The target is an archaeal adenylate kinase, with this sequence: MEKILFTGPPGSGKGTQAKLLKKYGYIHLSSGDLIRNSKDSVIVDYRENGGYVKGKFLLDELIFKMLNEEISKFPENSKGYILDGFVRNIKQAKDAKKRRLLDKVFYFIINKNTSIERRMKRKEERTDDKPESMESRLEVYKKETEPILEYLKENFEFYSVDASHTIEEIHKEVKRILKLD

The starting binder is a 124-residue nanobody: DVQLVESGGGLVQPGGSLRLSCAYSGSISNIDRMDWYRQAPGKERELVAGIRWGYRGRADSTNYADSVKGRFTISRDSAKNTVYLQMNSLKPEDTAVYYCNARVITGFFLDNYWGQGTQVTVSS

The predicted pose of the binder on its target:
């Protein structure tokens, strides 16, 4: 069973890429879906209070418990799973290593101009975000992820994926790395 | 920032060989891959060969354009901070300015750094 993490910035298309691998026998596990669908009282409180929860480490333990429960339901001949929206800080990266939840990491990278363009196109239809505001948020993501990047490179089988390409081109690259036809 | 300096270009007869070097310096710990591109007069810049760093004892991964496969070899020497392009069986259509490119990752962002290029001329 292959244990894969897809990680990358908002707008990188990692969820789309994970869904495209479903036909090859990979199961897409989204942290957002686990949180959204949970009836656990701590997670319900997290969801309803705009993401604020006392005891953040307790929330992480519940999410990992729910992840393990979902994995335990997999058929014995499953190709593997793709985690999406997990490992957002160094503690979570270390926990994933300790729990043996990951073998391979696909680290989605994007040039700054492409990321801004994709986010602006989505926002034009709903809200009016300024490019400078989006650039500032991207810089925050950059600073928050740097320690995670180095840990992932050193502790897992690591692949960078240029998400500045089309959905089809990115999918072809991911298939090549996974040795799928 | 990353600085790239190409060298080893020149004039060579058809069937000959050249080895290009790309010395890299600066903030090099974040280099993810390096590529050689070329641009002939009046044409678009095209990828020739690339090398992606292997991690955790894994071998580097290389790729080549179809037009150079079997004739060109990309390699690196980490001790010298240098990437090489060994070009054998050179043809007149290989005449171009050759550029070194480094893909650098910071957070989730990639940046590309380019050298100034080195001329390769294949002519009798």
């Amino acid at each position: 069973m292959e244990k894969i993490l897809f990680t990358g910035p908002p707008g990188s298309g990692k969820g789309t890429q994970a869904k495209l691998l479903k036909k090859y026998g990979y199961i897409h596990l989204s942290s957002g879906d686990l949180i959204r669908n949970s009836k656990d009282s701590v997670i319900v409180d997290y969801r309803e209070n705009g993401g604020y929860v006392k005891g953040k480490f307790l929330l992480d333990e519940l999410i990992f418990k729910m992840l393990n429960e979902e994995i335990s339901k997999f058929p014995e001949n499953s190709k593997g799973y793709i985690l999406d929206g997990f490992v957002r800080n160094i503690k979570q990266a270390k926990d994933a290593k300790k729990r043996r939840l990951l073998d391979k990491v696909f680290y989605f990278i994007i040039n700054k101009n492409t990321s801004i363009e994709r986010r602006m196109k989505r926002k034009e239809e709903r809200t009016d975000d300024k490019p400078e505001s989006m650039e500032s948020r991207l810089e925050v993501y950059k600073k928050e992820t740097e320690p995670i990047l180095e840990y992932l490179k050193e502790n897992f089988e690591f692949y960078s994926v240029d998400a500045s390409h089309t959905i089809e081109e990115i999918h072809k690259e991911v298939k090549r790395i996974l040795k799928l036809d | 920032d990353v600085q790239l300096v190409e060298s080893g270009g020149g004039l060579v007869q058809p069937g000959g060989s050249l080895r290009l070097s790309c010395a890299y310096s600066g903030s090099i710990s974040n280099i993810d891959r390096m590529d050689w591109y070329r641009q002939a007069p009046g044409k678009e810049r095209e990828l020739v060969a690339g090398i992606r760093w292997g991690y955790r004892g894994r071998a580097d991964s290389t790729n080549y354009a179809d037009s150079v496969k079997g004739r060109f070899t990309i390699s690196r020497d980490s001790a010298k901070n240098t990437v090489y392009l060994q070009m054998n069986s050179l043809k007149p259509e290989d005449t171009a300015v050759y550029y070194c490119n480094a893909r650098v990752i910071t957070g989730f962002f990639l940046d590309n750094y380019w050298g100034q290029g080195t001329q390769v001329t294949v002519s009798s």

The site of interest on the kinase includes strand residues I109 and Y159 to D162, helical stretches around K112, E150 to N155 and E173 to I177, and neighboring loops. Residues are numbered sequentially along each chain, not by an antibody scheme, and every edit is to the nanobody. Nothing here is measured in a lab: the structures are predicted, and each outcome is computed from them.

Trial 1. What does F109Y, which adds a hydroxyl to an aromatic ring in CDR3, do to the starting design?

Result: The calculation is essentially indifferent, and the start remains the running best. The model cannot place either version on the kinase with confidence, so there are no reliable contacts to compare.

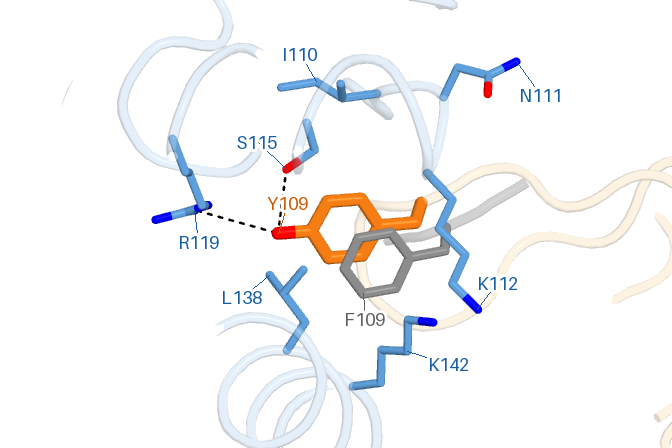
F109Y near target K112, S115 and R119, with the old side chain in gray, the new one in orange and target residues in blue. Throughout, dashed lines are the polar contacts of just the one model drawn; the description keeps to bonds found in a majority of the models.

Trial 2. How does F108M fare, next door in CDR3?

Result: It is disfavored and dropped. A flexible methionine replaces a rigid ring, but the binder's position stays uncertain and no contact accounts for the decline.

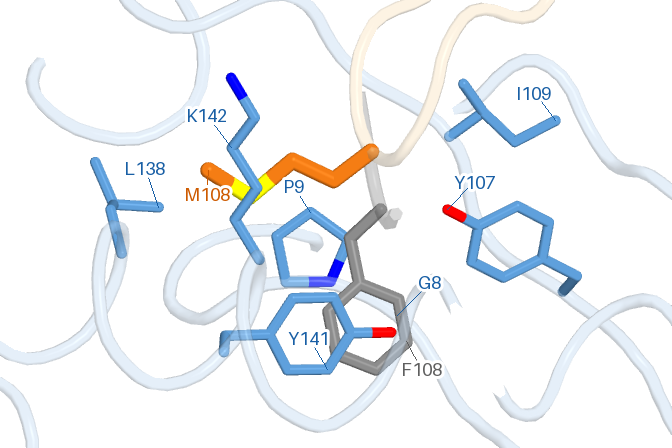
F108M with target P9, Y107 and Y141.

Trial 3. What about S29G+G107I+L110A, spanning CDR1 and CDR3?

Result: The calculation disfavors the set. It loosens CDR1, puts a branched side chain on a CDR3 glycine and trims a leucine. With no dependable complex, the loss cannot be assigned to any one change.

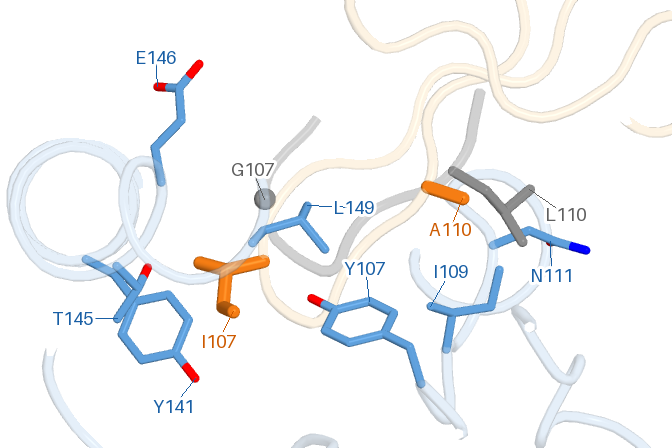
G107I and L110A with target Y107, I109 and N111.

Trial 4. Does D32N in CDR1 make a difference?

Result: It is disfavored, so D32 stays. Asparagine keeps the size of aspartate while removing its charge, but the placement is too uncertain to say why that matters.

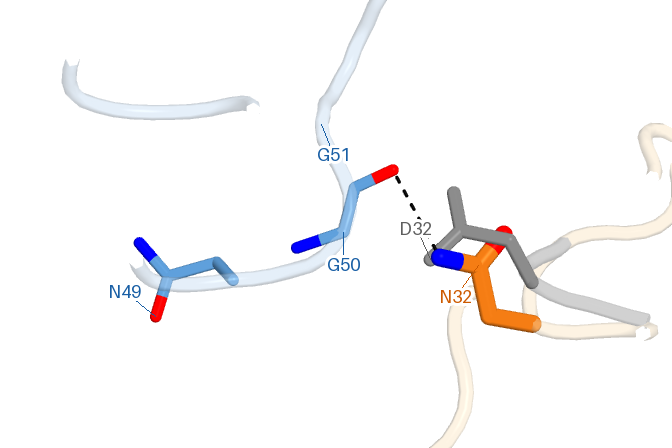
D32N with target N49, G50 and G51, the old binder laid onto the new pose.

Trial 5. What happens with N30D+Y55H+R103S, one edit in each CDR?

Result: This combination is disfavored too. Gaining an acid and losing an arginine makes the binder more negative, while CDR2 gets a smaller ring. No settled interface links these changes to the outcome.

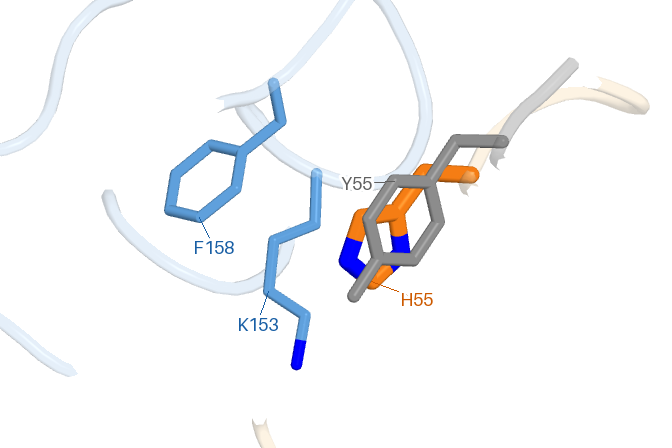
Y55H with target K153 and F158.

Trial 6. How does the CDR2 charge reversal R56D do?

Result: The calculation disfavors it, and R56 is kept. An acid might be unwelcome near the site's glutamates, though without a trustworthy pose that is only a guess.

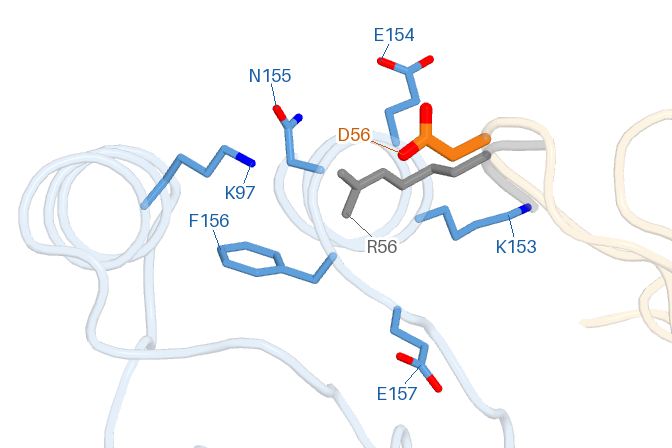
R56D with target K153, E154 and E157.

Trial 7. And D32G+R58V+F109D+L110F?

Result: The group is disfavored. It strips a charge from CDR1 and another from CDR2, and puts an acid followed by a ring in CDR3. The binder still finds no convincing position, leaving the cause open.

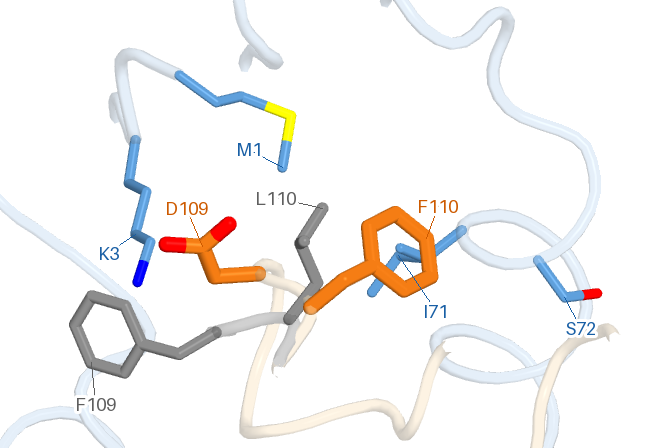
L110F and F109D with target M1, K3, I71 and S72, the old binder laid onto the new pose.

Trial 8. What comes of Y55Q+F108H+F109L, which replaces aromatic residues in CDR2 and CDR3?

Result: These edits are disfavored, and the start is still the running best. There is again no reliable interface from which to read a reason.

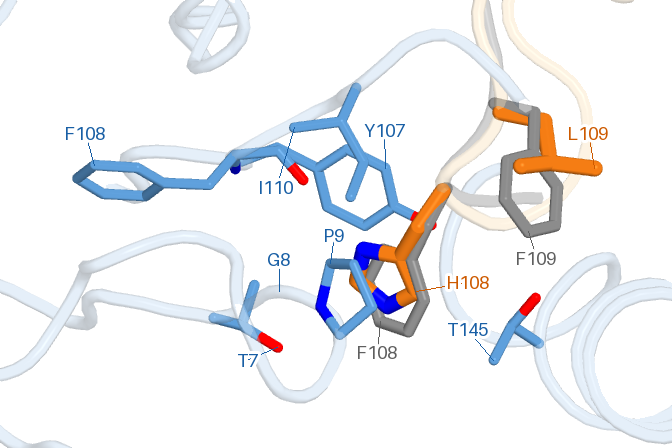
F108H and F109L with target P9, Y107 and I110.

Trial 9. How does R52Y+F108M+F109Y+L110V compare?

Result: It is strongly favored by the calculation and becomes the running best. A confident pose appears. In CDR2, Y52 lies against target Y159, S160 and I177 and hydrogen bonds to the S160 backbone. A tyrosine plausibly suits this patch by offering both a broad nonpolar face and a polar tip.

In CDR3, M108 touches target P9, and its backbone hydrogen bonds to target E146. Binder Y109 rests on target K112 and S115. Binder V110 nestles against target I109, I110 and D162, making a backbone-to-backbone hydrogen bond with I110.

F108M alone was disfavored and F109Y alone was neutral. The gain therefore seems to need R52Y, L110V or some cooperation within the set, but no single edit can take the credit.

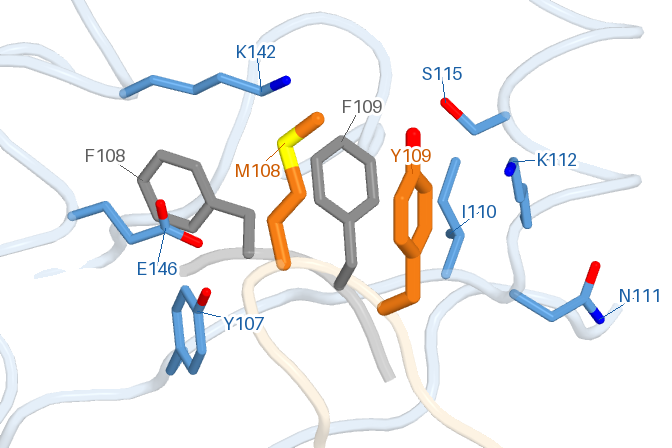
F108M and F109Y with target K112, S115 and E146.

Trial 10. On that design, what is the effect of D32H+R103V+I105M+Y109N?

Result: The calculation strongly disfavors it, and the edits are discarded. Binder R103 had formed a salt bridge with target E173 and hydrogen bonds with S160. Valine has neither the reach nor the polar groups for this, and holds no lasting contact. Binder N109 only grazes target R119, where the tyrosine had rested on K112 and S115.

The pose shifts. Binder H32 keeps a hydrogen bond to target S160 and adds contact with F158, while M105 trades target I109 for Y107, F158 and K153. Elsewhere, binder Y55 loses its hydrogen bond to target E150, and binder N112 loses its bond to target D162. Removing the arginine is a plausible cause, but it is not tested alone.

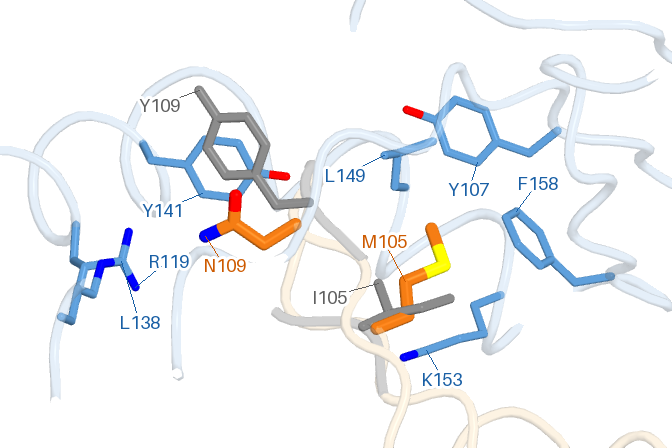
I105M and Y109N with target Y107, R119 and F158, the old binder laid onto the new pose.

Trial 11. What does M108V do in CDR3?

Result: It is favored and joins the running best. Methionine had touched target P9, with a backbone hydrogen bond to E146. Valine gives up that bond but packs against target P9, Y141, K142 and E146. The compact, branched side chain appears to fit this surface more snugly in this pose.

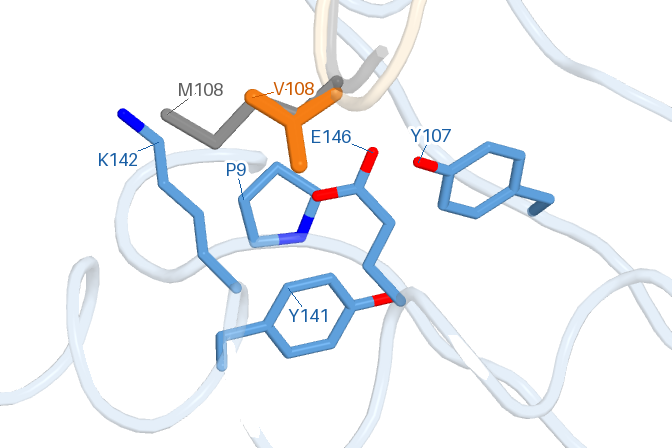
M108V with target P9, Y141, K142 and E146.

Trial 12. Where does N30G+V108M+N112Y lead?

Result: The calculation favors it, giving a new running best. Binder N112, in CDR3, had hydrogen bonded to target D162. Tyrosine keeps that partner and also reaches target H165, both packing and hydrogen bonding there. Binder M108 loses the valine's packing and instead pairs its backbone with that of target K112. Position 30 in CDR1 makes no lasting contact before or after.

The pose moves as well. Binder D35 gains a salt bridge with target R176 and Y52 packs against that arginine, although binder R33 now sits near its like charge. Hydrogen bonds from binder D32 and Y52 to target S160, and from R58 to target F156, disappear. With the edits bundled, this does not show that methionine itself beats valine.

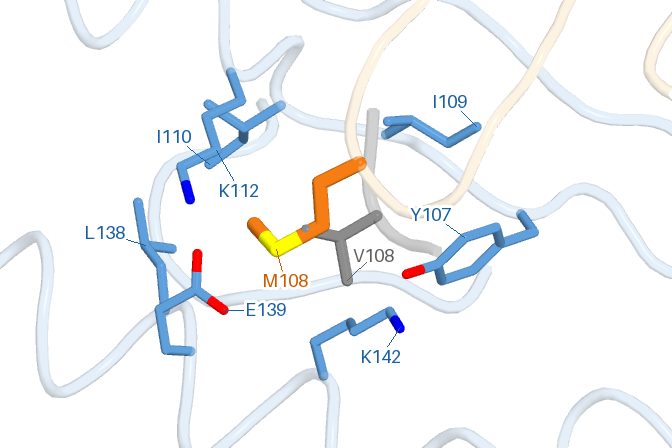
V108M with target I109, I110 and K112.

Trial 13. What happens with Y112N, which restores the asparagine?

Result: It is strongly disfavored, so the tyrosine stays. Asparagine still hydrogen bonds to target D162 but no longer engages H165. Binder D35 and Y52 lose their hold on target R176, and R58 stops packing on target F156. The hydrogen bonds from D32 and Y52 to target S160 return without making up the difference.

This single edit isolates the value of binder Y112. Its longer, aromatic side chain probably helps both by spanning target D162 and H165 and by steadying the wider pose.

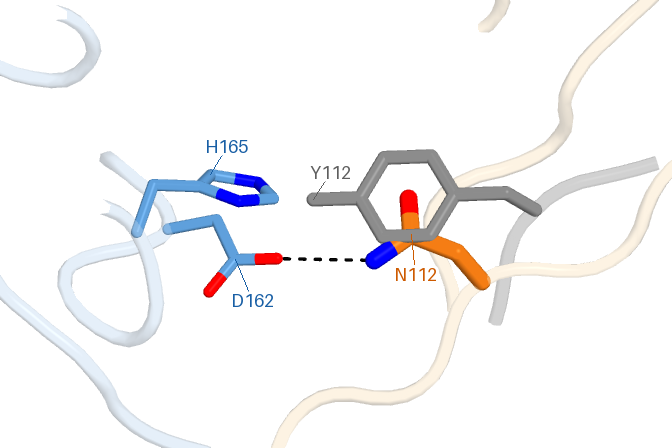
Y112N with target D162 and H165.

Trial 14. Does I28T in CDR1 matter?

Result: The calculation shows no real preference, and the running best keeps I28. Neither side chain makes steady contact with the kinase, which fits the lack of effect.

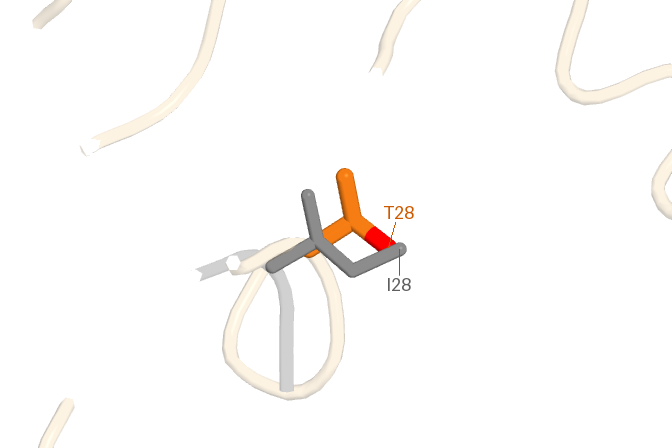
I28T, with no target residue close enough to be drawn.

Trial 15. How does R33Y+Y52N+Y55G+V110T fare?

Result: The set is strongly disfavored and is not kept. The model can no longer place the binder confidently. Binder R33 had a salt bridge with target E173, despite its proximity to R176. Y52 had packed on target Y159, R176 and I177 and hydrogen bonded to E173, while Y55 had lain against target K153 and E154 and bonded to E150. Binder V110 had packed on target I109, N111 and D162, with backbone bonds to N111 and N113.

Removing a charge and both rings while making the valine polar probably disturbs too many supports at once, though their separate shares are unknown.

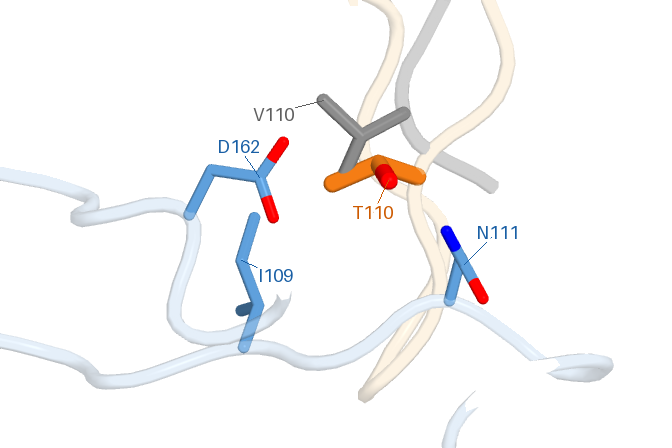
V110T with target I109, N111 and D162.

The best design overall comes from trial 12. It carries N30G+R52Y+F108M+F109Y+L110V+N112Y and is strongly favored over the start, with a confident predicted interface.

Its sequence is: DVQLVESGGGLVQPGGSLRLSCAYSGSISGIDRMDWYRQAPGKERELVAGIYWGYRGRADSTNYADSVKGRFTISRDSAKNTVYLQMNSLKPEDTAVYYCNARVITGMYVDYYWGQGTQVTVSS

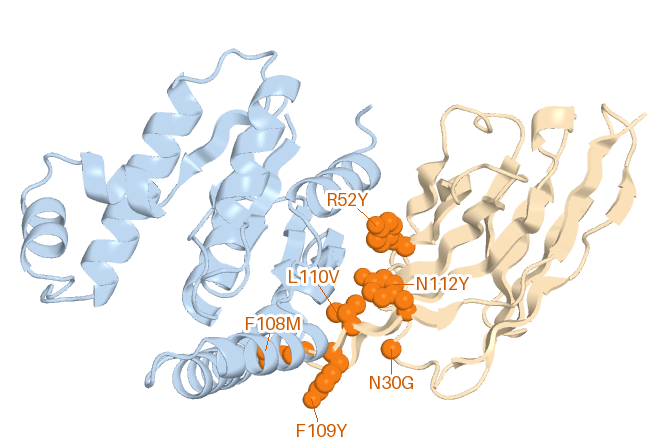
The whole final complex, with the target in pale blue, the binder in pale orange and side chains that differ from the start as orange spheres.

For this target, the predictions favor a binder that combines aromatic packing with well-placed charges. The clearest single preference is tyrosine at binder position 112, reaching target D162 and H165. Tyrosines at binder 52 and 55 cover the target's Y159, R176 and I177 patch and its E150 to E154 helix, though their support comes from grouped edits.

In the modelled CDR3, nonpolar I105 and V110 meet target I109, Y109 rests on target K112, and the backbone at 108 and 110 bonds to target N111 to N113. The side chain that suits position 108 may depend on the pose.

Charges are matched around these contacts. Binder R33 and R103 pair with target E173, R56 with target E150 and E154, and D35 with target R176. The framework also takes part, with L47 and N63 on target R176 and S61 on target Y159.

The predictions argue against shortening Y112 to asparagine, putting an acid at binder 56, or removing several interface rings and arginines together. Whether any of these designs really binds remains unknown.